The site on this Paenibacillus cupin domain-containing protein posed a mixed chemical problem. Greasy side chains on helices and strands lay among charged residues and exposed backbone, so a binder had to cover nonpolar surface without leaving polar groups stranded. The binder was a nanobody. All structures and outcomes here came from computation, and no affinity was measured.

Target sequence: MTSHQTVPNERIVILNRYAEREWITVFPGEDVSIRVKGEDVNGEYTFLDLVEGPGKGTFIHYHEESDEIIHIIEGVAHIHLNGKEFDAVAGDIIVIPRGVAHGFINLTDSRLCMSIMYTPSGLENMFSDVIGKSKEEVVELVTTKYKTFIVGPLNNN

Starting nanobody: QVQLQESGGGLVQAGSSLRLACAATGSTISDFVMGWYRQAPGKQRGMVAIIISDDTTVYADSVKGRFTISRDNAKNTVYLQMNSLKPEDTATYYCHALDLNVDGLSFLGSVYWGQGTQVTVSS

The two are predicted to dock like this:
Amino acid sequence: MTSHQTVPNERIVILNRYAEREWITVFPGEDVSIRVKGEDVNGEYTFLDLVEGPGKGTFIHYHEESDEIIHIIEGVAHIHLNGKEFDAVAGDIIVIPRGVAHGFINLTDSRLCMSIMYTPSGLENMFSDVIGKSKEEVVELVTTKYKTFIVGPLNNN
Amino acid sequence: QVQLQESGGGLVQAGSSLRLACAATGSTISDFVMGWYRQAPGKQRGMVAIIISDDTTVYADSVKGRFTISRDNAKNTVYLQMNSLKPEDTATYYCHALDLNVDGLSFLGSVYWGQGTQVTVSS
């Protein structure tokens, strides 16, 4: 076995052009563009862009199987992380290890744009899987297939 | 405001059974996603069992086949039947309620926690 020719080459050169992004509307005011699919990188990671309209965000939750890295591109995210709250602004990076409770919300009247990496991959498929599902189906799907668990309110209660 | 009160914890021998109860006041729970989470010292709080409004259930792998979540809407109460208890089940058990509105990734709504009940399983 040679170092380059006999090992399956799951690693490919990828150019995903920003101007040619393809968007999925997951819910009104929440759009996702998959920039790097996990299947093209041997399941090692994925990159996606997420746009959150005013008032949109997540519950406090954790991912059991993947780390999450968030890079704020535009706007302001109100972040809940490991029991603390803070705002993250364009240019900021947040690294969230698996098992760590977190959430974010756009409390502004302007859009919030983020780039998100998950490693290992898999969670990128959750966004399309939840489209058109009932609340019961979404809860079952995110907990069983995506090992993602809602544990707290988005705001201080 | 919804308030959740757990009961039924205690110290038991390995192999024993316990039944936890979570009584809710302040609102009916029939449309809520109800669950039990547990936390051992030095660990993160983790899901044990979830029951959704249509009575679909979800269990952590570590408890499948041993634990059963159920709901009695007339009593506004959720139960966790815990059979074949192991020392690894030792934790504080918390009742959890989600009053969900599926409006995006946040599932806008309210989240409520009980105060917890201790389960200790001795070998």

Residues are numbered sequentially along each chain, without an antibody numbering scheme. Each variant was built on the reference, the best design up to that point, and compared with it.

## Variant 1: Val58Gln and His96Tyr

The Val58Gln and His96Tyr variant was scored against the reference, and its predicted binding was worse. The binder's Val58, in CDR2, had rested on target Thr144, while its His96, in CDR3, had only grazed target Ile150 and Val151. The variant could not be placed reliably, so the cost could not be divided between the more polar glutamine and the larger tyrosine. Neither was kept.

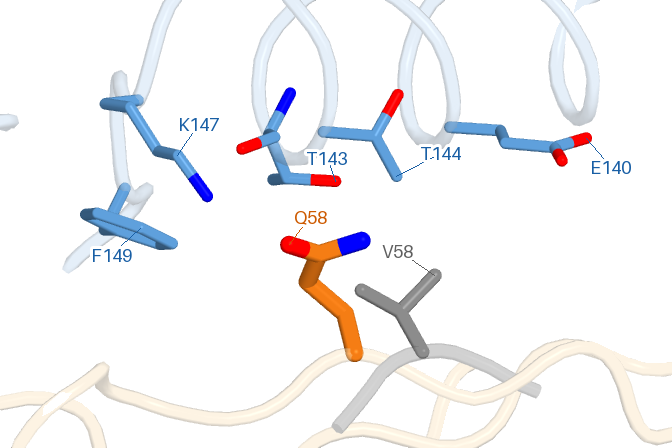
Val58Gln near target Thr143, Thr144 and Phe149, with the old side chain gray, the new one orange and target residues blue. The close-ups each come from a single predicted structure, whose polar contacts are dashed; a bond that most other predictions lack is treated as absent in the text.

## Variant 2: Gly109Asp

The takeaway for Gly109Asp was that predicted binding held steady. The CDR3 glycine had brushed target Phe59, and the aspartate brushed target Pro153 instead. Binder Val58 and Leu98 picked up packing, but binder Asp54 came close to the like charge of target Glu140. Position 109 seemed peripheral enough to accept a charge, and the reference stood.

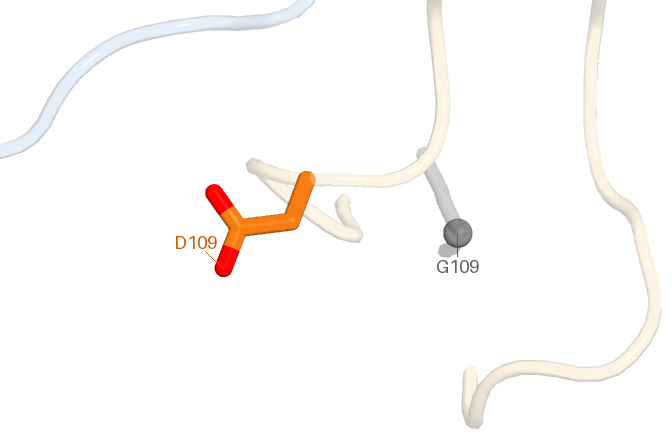
Gly109Asp, with the old binder laid onto the new pose and no target residue close enough to draw.

## Variant 3: His96Ser and Val111Pro

After His96Ser and Val111Pro, modelled binding of the target deteriorated, and both were dropped. The binder's Val111 had lain against target Gly152 and Pro153 near the end of CDR3. Proline restricts the backbone and serine offers less surface than histidine, but without a dependable pose either explanation remained conjecture.

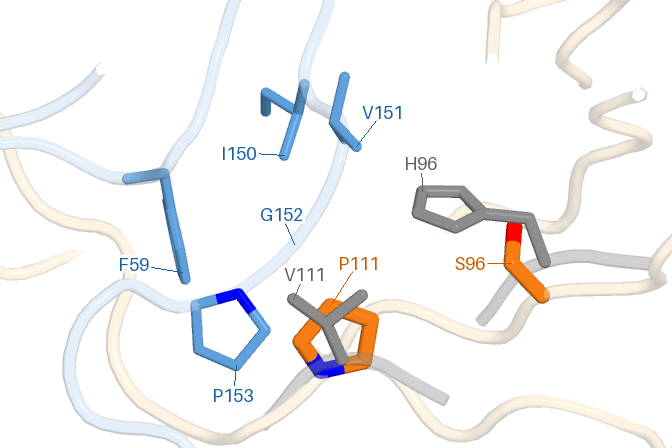
Val111Pro and His96Ser beside target Ile150, Val151, Gly152 and Pro153.

## Variant 4: Ile52Trp and His96Val

With Ile52Trp and His96Val, the expected affinity fell sharply. The binder's Ile52, in CDR2, had sat against Glu136 and Val139 on a target helix. Tryptophan may have been too bulky there, although no trustworthy complex emerged to show it. Neither mutation was kept. Every variant replacing binder His96 had now fared worse, but always with a second mutation present.

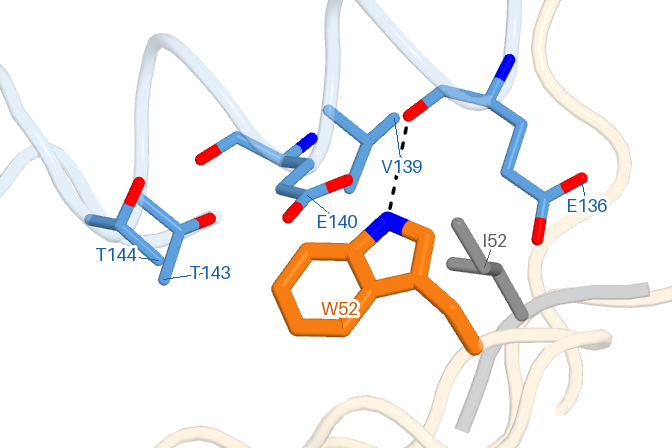
Ile52Trp facing target Glu136, Val139 and Glu140.

## Variant 5: Ser106Thr

Scored against the reference, Ser106Thr was judged equivalent in predicted binding. The CDR3 serine had packed against target Gly57 and made a backbone-to-backbone hydrogen bond with it. Threonine gave up those contacts and leaned on target Lys56, apparently an even trade. Serine stayed.

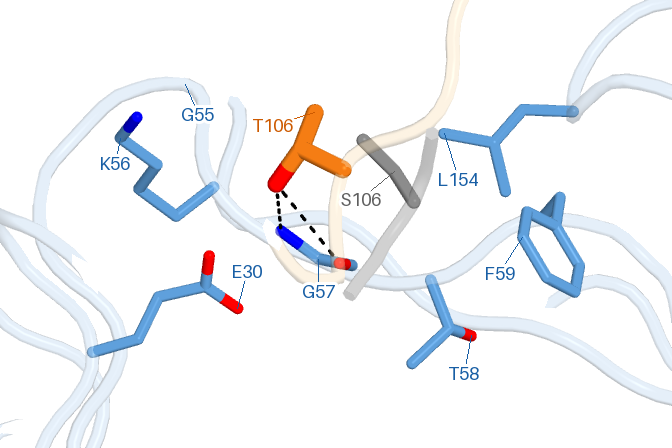
Ser106Thr beside target Lys56, Gly57 and Thr58.

## Variant 6: Leu105His

For Leu105His, the upshot was that computed binding deteriorated. The CDR3 leucine had nestled against target Glu30, Leu50 and Phe127, with its backbone hydrogen-bonded to Glu30. A flat, polar imidazole probably suited this largely greasy spot less well, though the variant's pose was too uncertain to confirm that. Leucine was retained.

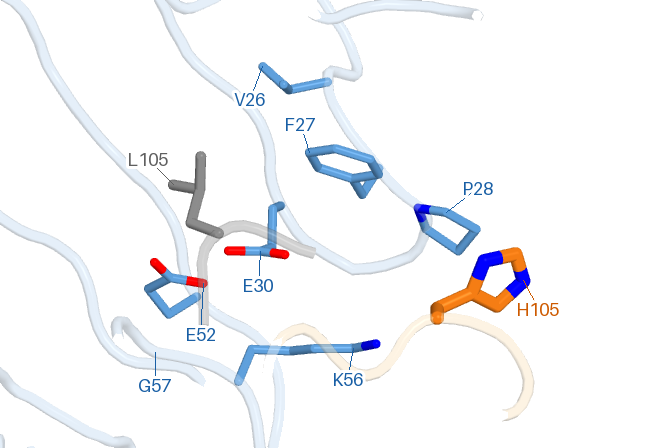
Leu105His, laid onto the earlier design's pose, near target Phe27, Glu30 and Glu52.

## Variant 7: Val102Gln

Predicted binding after Val102Gln remained comparable. The CDR3 valine had packed against target Lys135, which glutamine only skimmed. Meanwhile binder Val58 reached target Thr143 and binder Leu100 reached target Val139, perhaps making up the difference. The reference was unchanged.

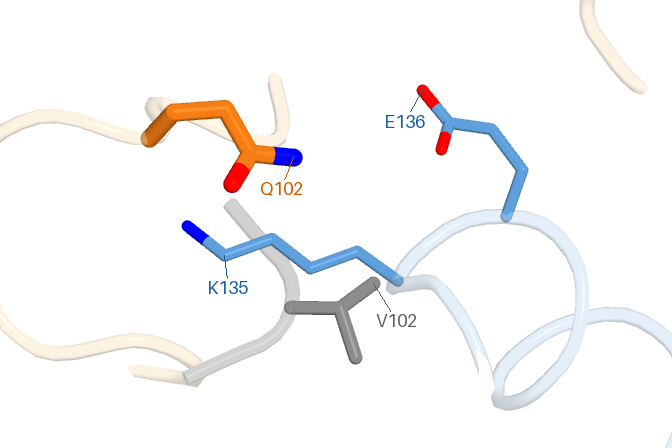
Val102Gln near target Lys135 and Glu136, with the old binder laid onto the new pose.

## Variant 8: Val33Phe

With Val33Phe, the modelled affinity rose. In CDR1, valine had touched only target Val139, whereas phenylalanine spread across target Lys135, Glu136 and Val139. Lysine and glutamate have nonpolar stems, and covering these along with the valine plausibly explained the gain.

Binder His96 also packed on target Val151 and hydrogen-bonded to its backbone. The variant came out ahead even though binder Ser53 and Trp113 lost their hydrogen bonds and binder Lys64 approached the like charge of target Lys147. It became the reference.

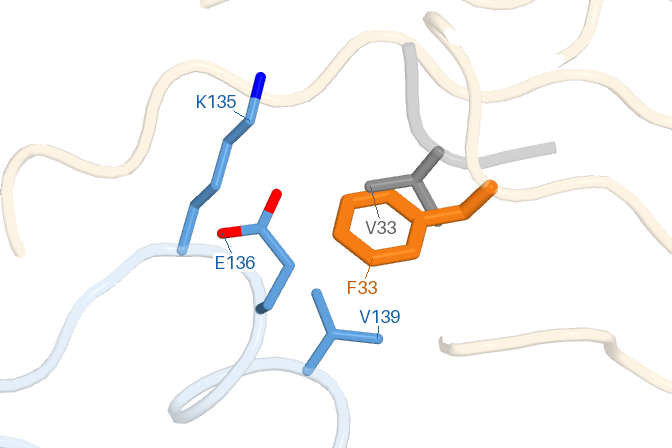
Val33Phe against target Lys135, Glu136 and Val139.

## Variant 9: Leu98Ala

The Leu98Ala variant was compared with the new reference, and its predicted binding was far worse. The CDR3 leucine had packed against Ile150 on a target strand. Alanine was probably too short to sustain that hydrophobic contact, and no credible pose was found. Leucine stayed.

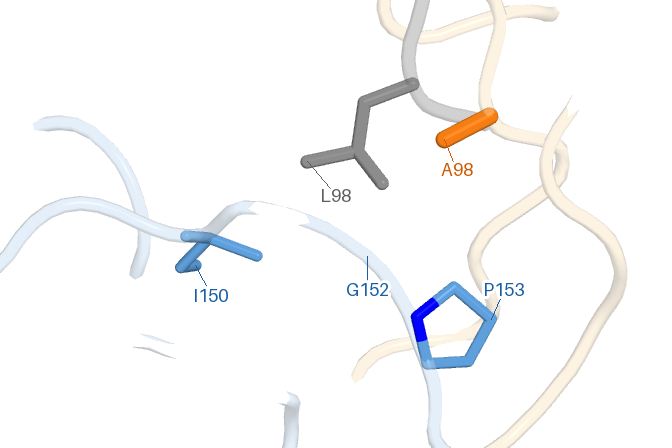
Leu98Ala near target Ile150, Gly152 and Pro153.

## Variant 10: Leu98Asn and Phe107Asn

The result for Leu98Asn with Phe107Asn was that expected binding deteriorated. Binder Asn98 scarcely reached target Ile150, and binder Asn107 held no lasting contact where phenylalanine had packed against target Phe59. Binder His96 also lost its packing on target Val151, while binder Gln44 gained a hydrogen bond to target Asn82.

The result agreed with a need for nonpolar bulk at position 98, but did not establish what position 107 contributed. Both mutations were discarded.

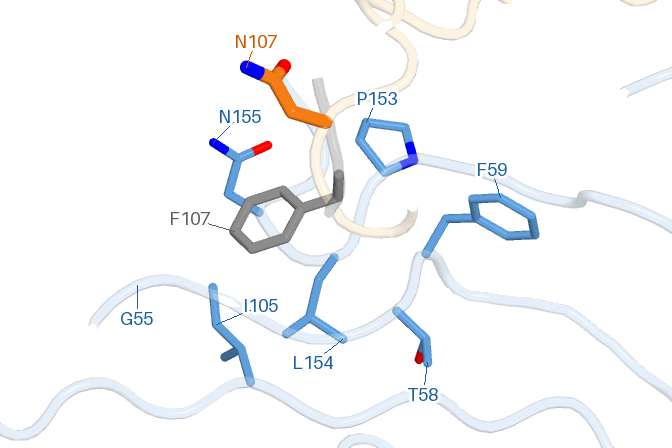
Phe107Asn near target Thr58, Phe59 and Pro153.

## Variant 11: Val102Pro

Following Val102Pro, computed binding remained comparable. Proline packed against target Lys135 as valine had, and binder Val111 added a contact with target Asn156. Together with the glutamine result, this suggested a tolerant position in CDR3. Valine was kept.

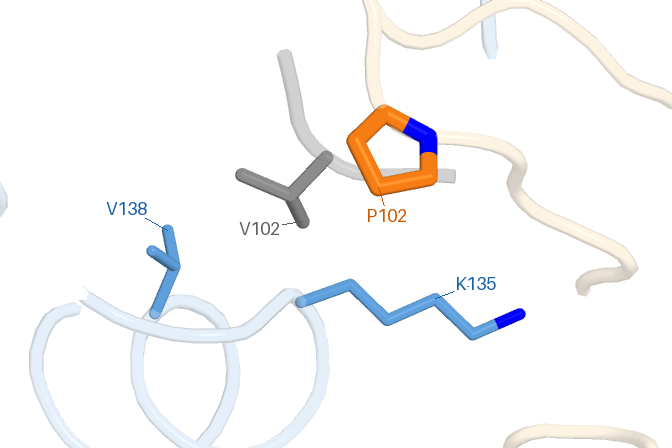
Val102Pro beside target Lys135 and Val138.

## Variant 12: Gly104Lys

With Gly104Lys, the predicted affinity stayed about where it was. The CDR3 glycine had lightly touched target Phe27 and Glu30. Lysine formed no salt bridge with that glutamate and, in a shifted pose, merely grazed target Lys135. Binder Phe33 and Leu100 gained packing while binder Ile52 and Thr56 lost some, which may have cancelled out. The mutation was not adopted.

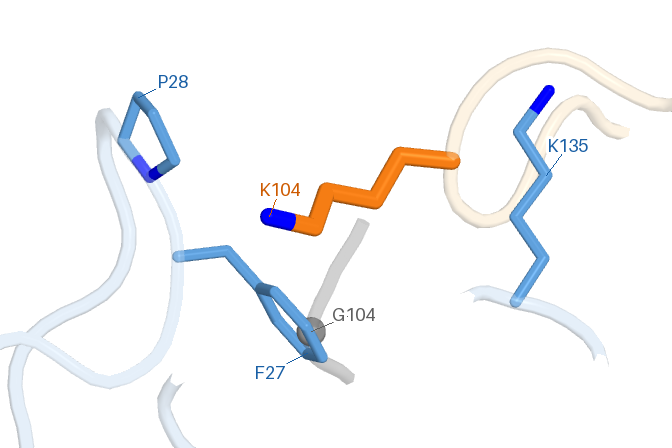
Gly104Lys near target Phe27, Pro28 and Lys135, with the old binder laid onto the new pose.

## Variant 13: Asp99Val and Leu108Tyr

Set against the reference, the Asp99Val and Leu108Tyr variant was judged equivalent in modelled binding. Both positions lay at the fringe of the CDR3 interface. Binder residue 99 lost its faint contact with target Lys135, and residue 108 gained an equally faint one with target Phe59. The pose moved, bringing binder Leu100 and Phe107 onto target Lys135 and switching the hydrogen bond of binder His96 from the target backbone at Val151 to Ile150. Neither mutation was carried forward.

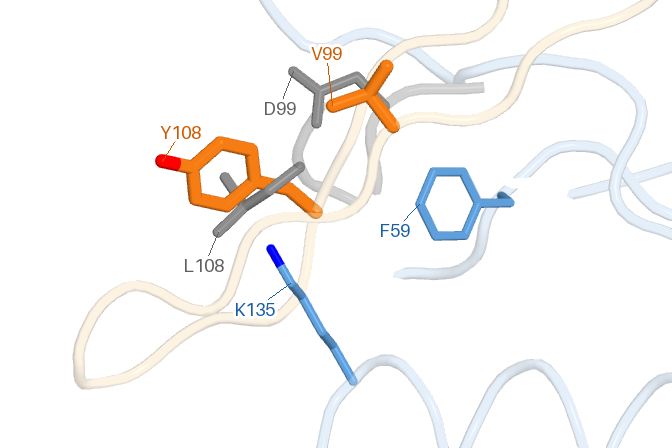
Leu108Tyr and Asp99Val with target Phe59 and Lys135.

## Variant 14: Leu108Lys

The takeaway for Leu108Lys was that predicted binding improved. Leucine had made no persistent target contact, and lysine only brushed target Phe59. Elsewhere, binder Lys64 no longer sat close to target Lys147. Relief of that repulsion may have helped, but it also occurred in the previous variant without a gain, so the contacts left the result largely unexplained. Lys108 joined Phe33 in the reference.

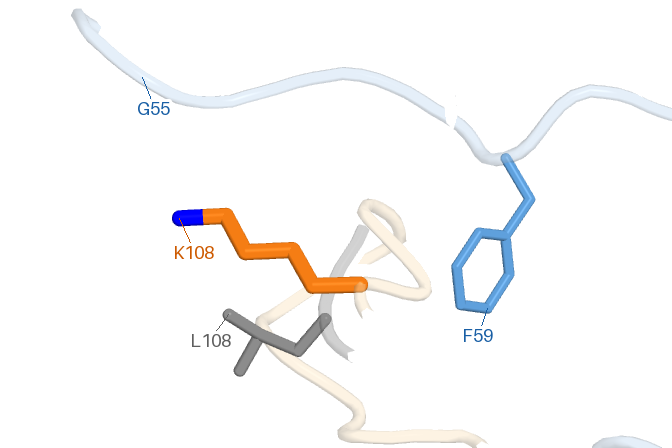
Leu108Lys near target Gly55 and Phe59.

## Variant 15: Thr56Lys and Phe107Gly

After Thr56Lys and Phe107Gly, computed binding improved greatly. In CDR2, threonine had packed against target Glu140, and lysine kept that packing while adding a salt bridge. In CDR3, glycine gave up the ring's packing on target Phe59 and Val138, only skimming target Thr58, Phe59 and Pro153.

Binder Leu100 now reached target Val138, and binder Ile50 took over from Val58 on target Thr143. Binder His96 left target Val151 to hydrogen-bond with the backbone of Ile150. The charge pair and a more flexible, less crowded CDR3 were both plausible causes, but neither mutation was tested alone. Both entered the reference.

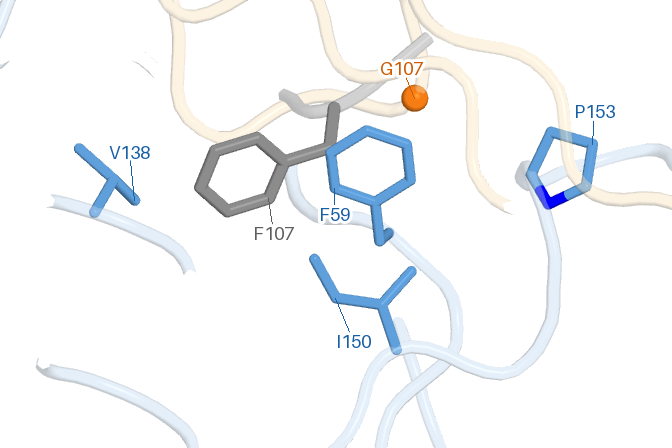
Phe107Gly near target Phe59, Val138, Ile150 and Pro153.

## Variant 16: Leu105Tyr

With Leu105Tyr, the expected affinity fell steeply. The binder's leucine had packed against target Phe27, Glu30 and Phe127, while its backbone hydrogen-bonded to target Glu30 and Phe59. Tyrosine retained only the Phe27 contact, and binder Ile50 and Val102 lost packing too. As with histidine, a rigid ring bearing a polar group seemed a poor substitute for a branched aliphatic chain. The mutation was rejected.

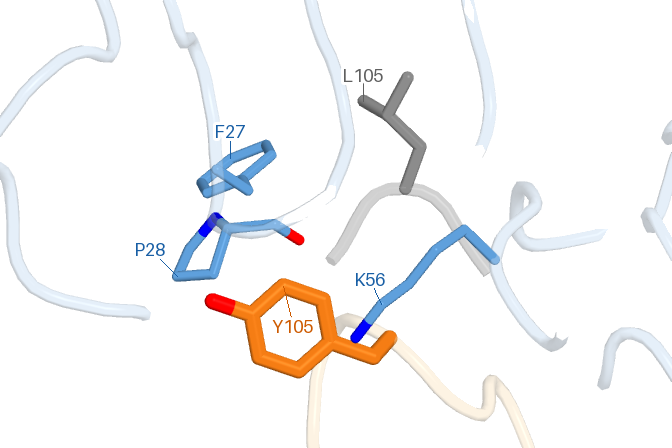
Leu105Tyr near target Phe27, Pro28 and Lys56, with the old binder laid onto the new pose.

## Variant 17: Asp55Arg

The Asp55Arg variant was scored against the reference, and its predicted binding was worse. Neither side chain at this CDR2 position held a steady target contact, yet binder Leu100 and Val102 came away from target Val138, and Val102 also left target Lys135. The charge reversal may have acted indirectly, but the contacts did not show how. Aspartate stayed.

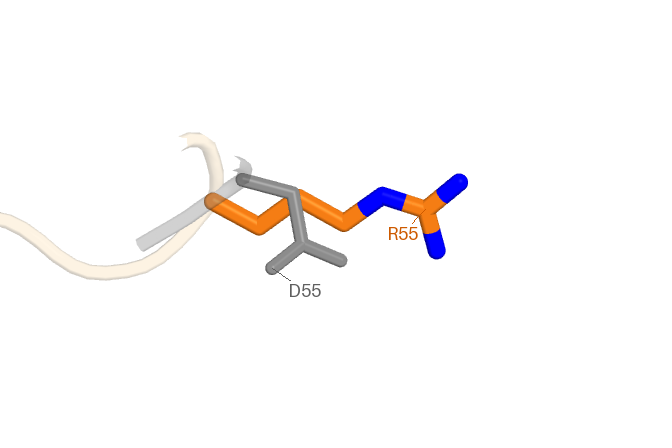
Asp55Arg, with no target residue close enough to draw.

## The resulting design

The best design overall was variant 15, carrying Val33Phe, Thr56Lys, Phe107Gly and Leu108Lys. Its predicted binding was far better than that of the starting nanobody, and its interface was modelled with confidence.

Final sequence: QVQLQESGGGLVQAGSSLRLACAATGSTISDFFMGWYRQAPGKQRGMVAIIISDDKTVYADSVKGRFTISRDNAKNTVYLQMNSLKPEDTATYYCHALDLNVDGLSGKGSVYWGQGTQVTVSS

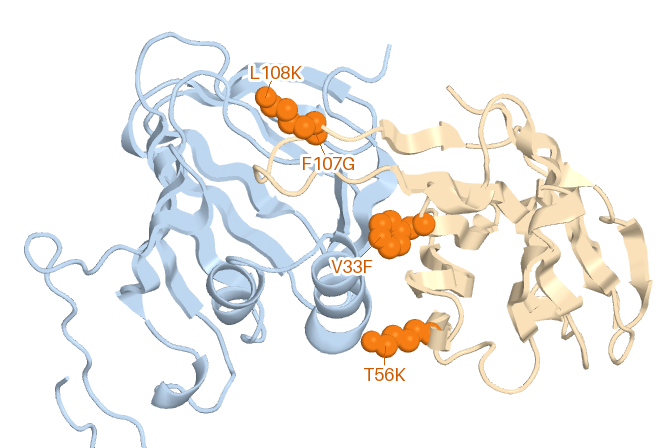
The whole final complex, with the target pale blue, the binder pale orange and side chains that differ from the start as orange spheres.

## What the predictions favored

The clearest preferences came from single mutations. The predictions favored an aromatic ring at binder position 33, across target Lys135, Glu136 and Val139. They also favored leucine at binder position 98, against target Ile150, and at position 105, against target Phe27, Glu30 and Phe127. Lysine at binder position 108 helped for unclear reasons, while lysine at 56, paired with target Glu140, was supported only in combination with glycine at 107.

The rest of the final interface was largely nonpolar. Binder Ile50, Ile52, Val58, Leu100 and Val102 covered the helical surface from target Lys135 to Thr144, while binder Tyr37, Met47, Val111 and Trp113 covered the stretch from target Phe149 to Pro153. Binder His96, Ser106 and Trp113 supplied hydrogen bonds to the target backbone.

Binder positions 102, 104, 106 and 109 tolerated the substitutions tried, without predicted gain. The predictions argued against shrinking binder Leu98, placing histidine or tyrosine at 105, and introducing arginine at 55. More tentatively, since these changes came only in pairs, they disfavored replacing binder His96, along with tryptophan at 52, glutamine at 58 and proline at 111.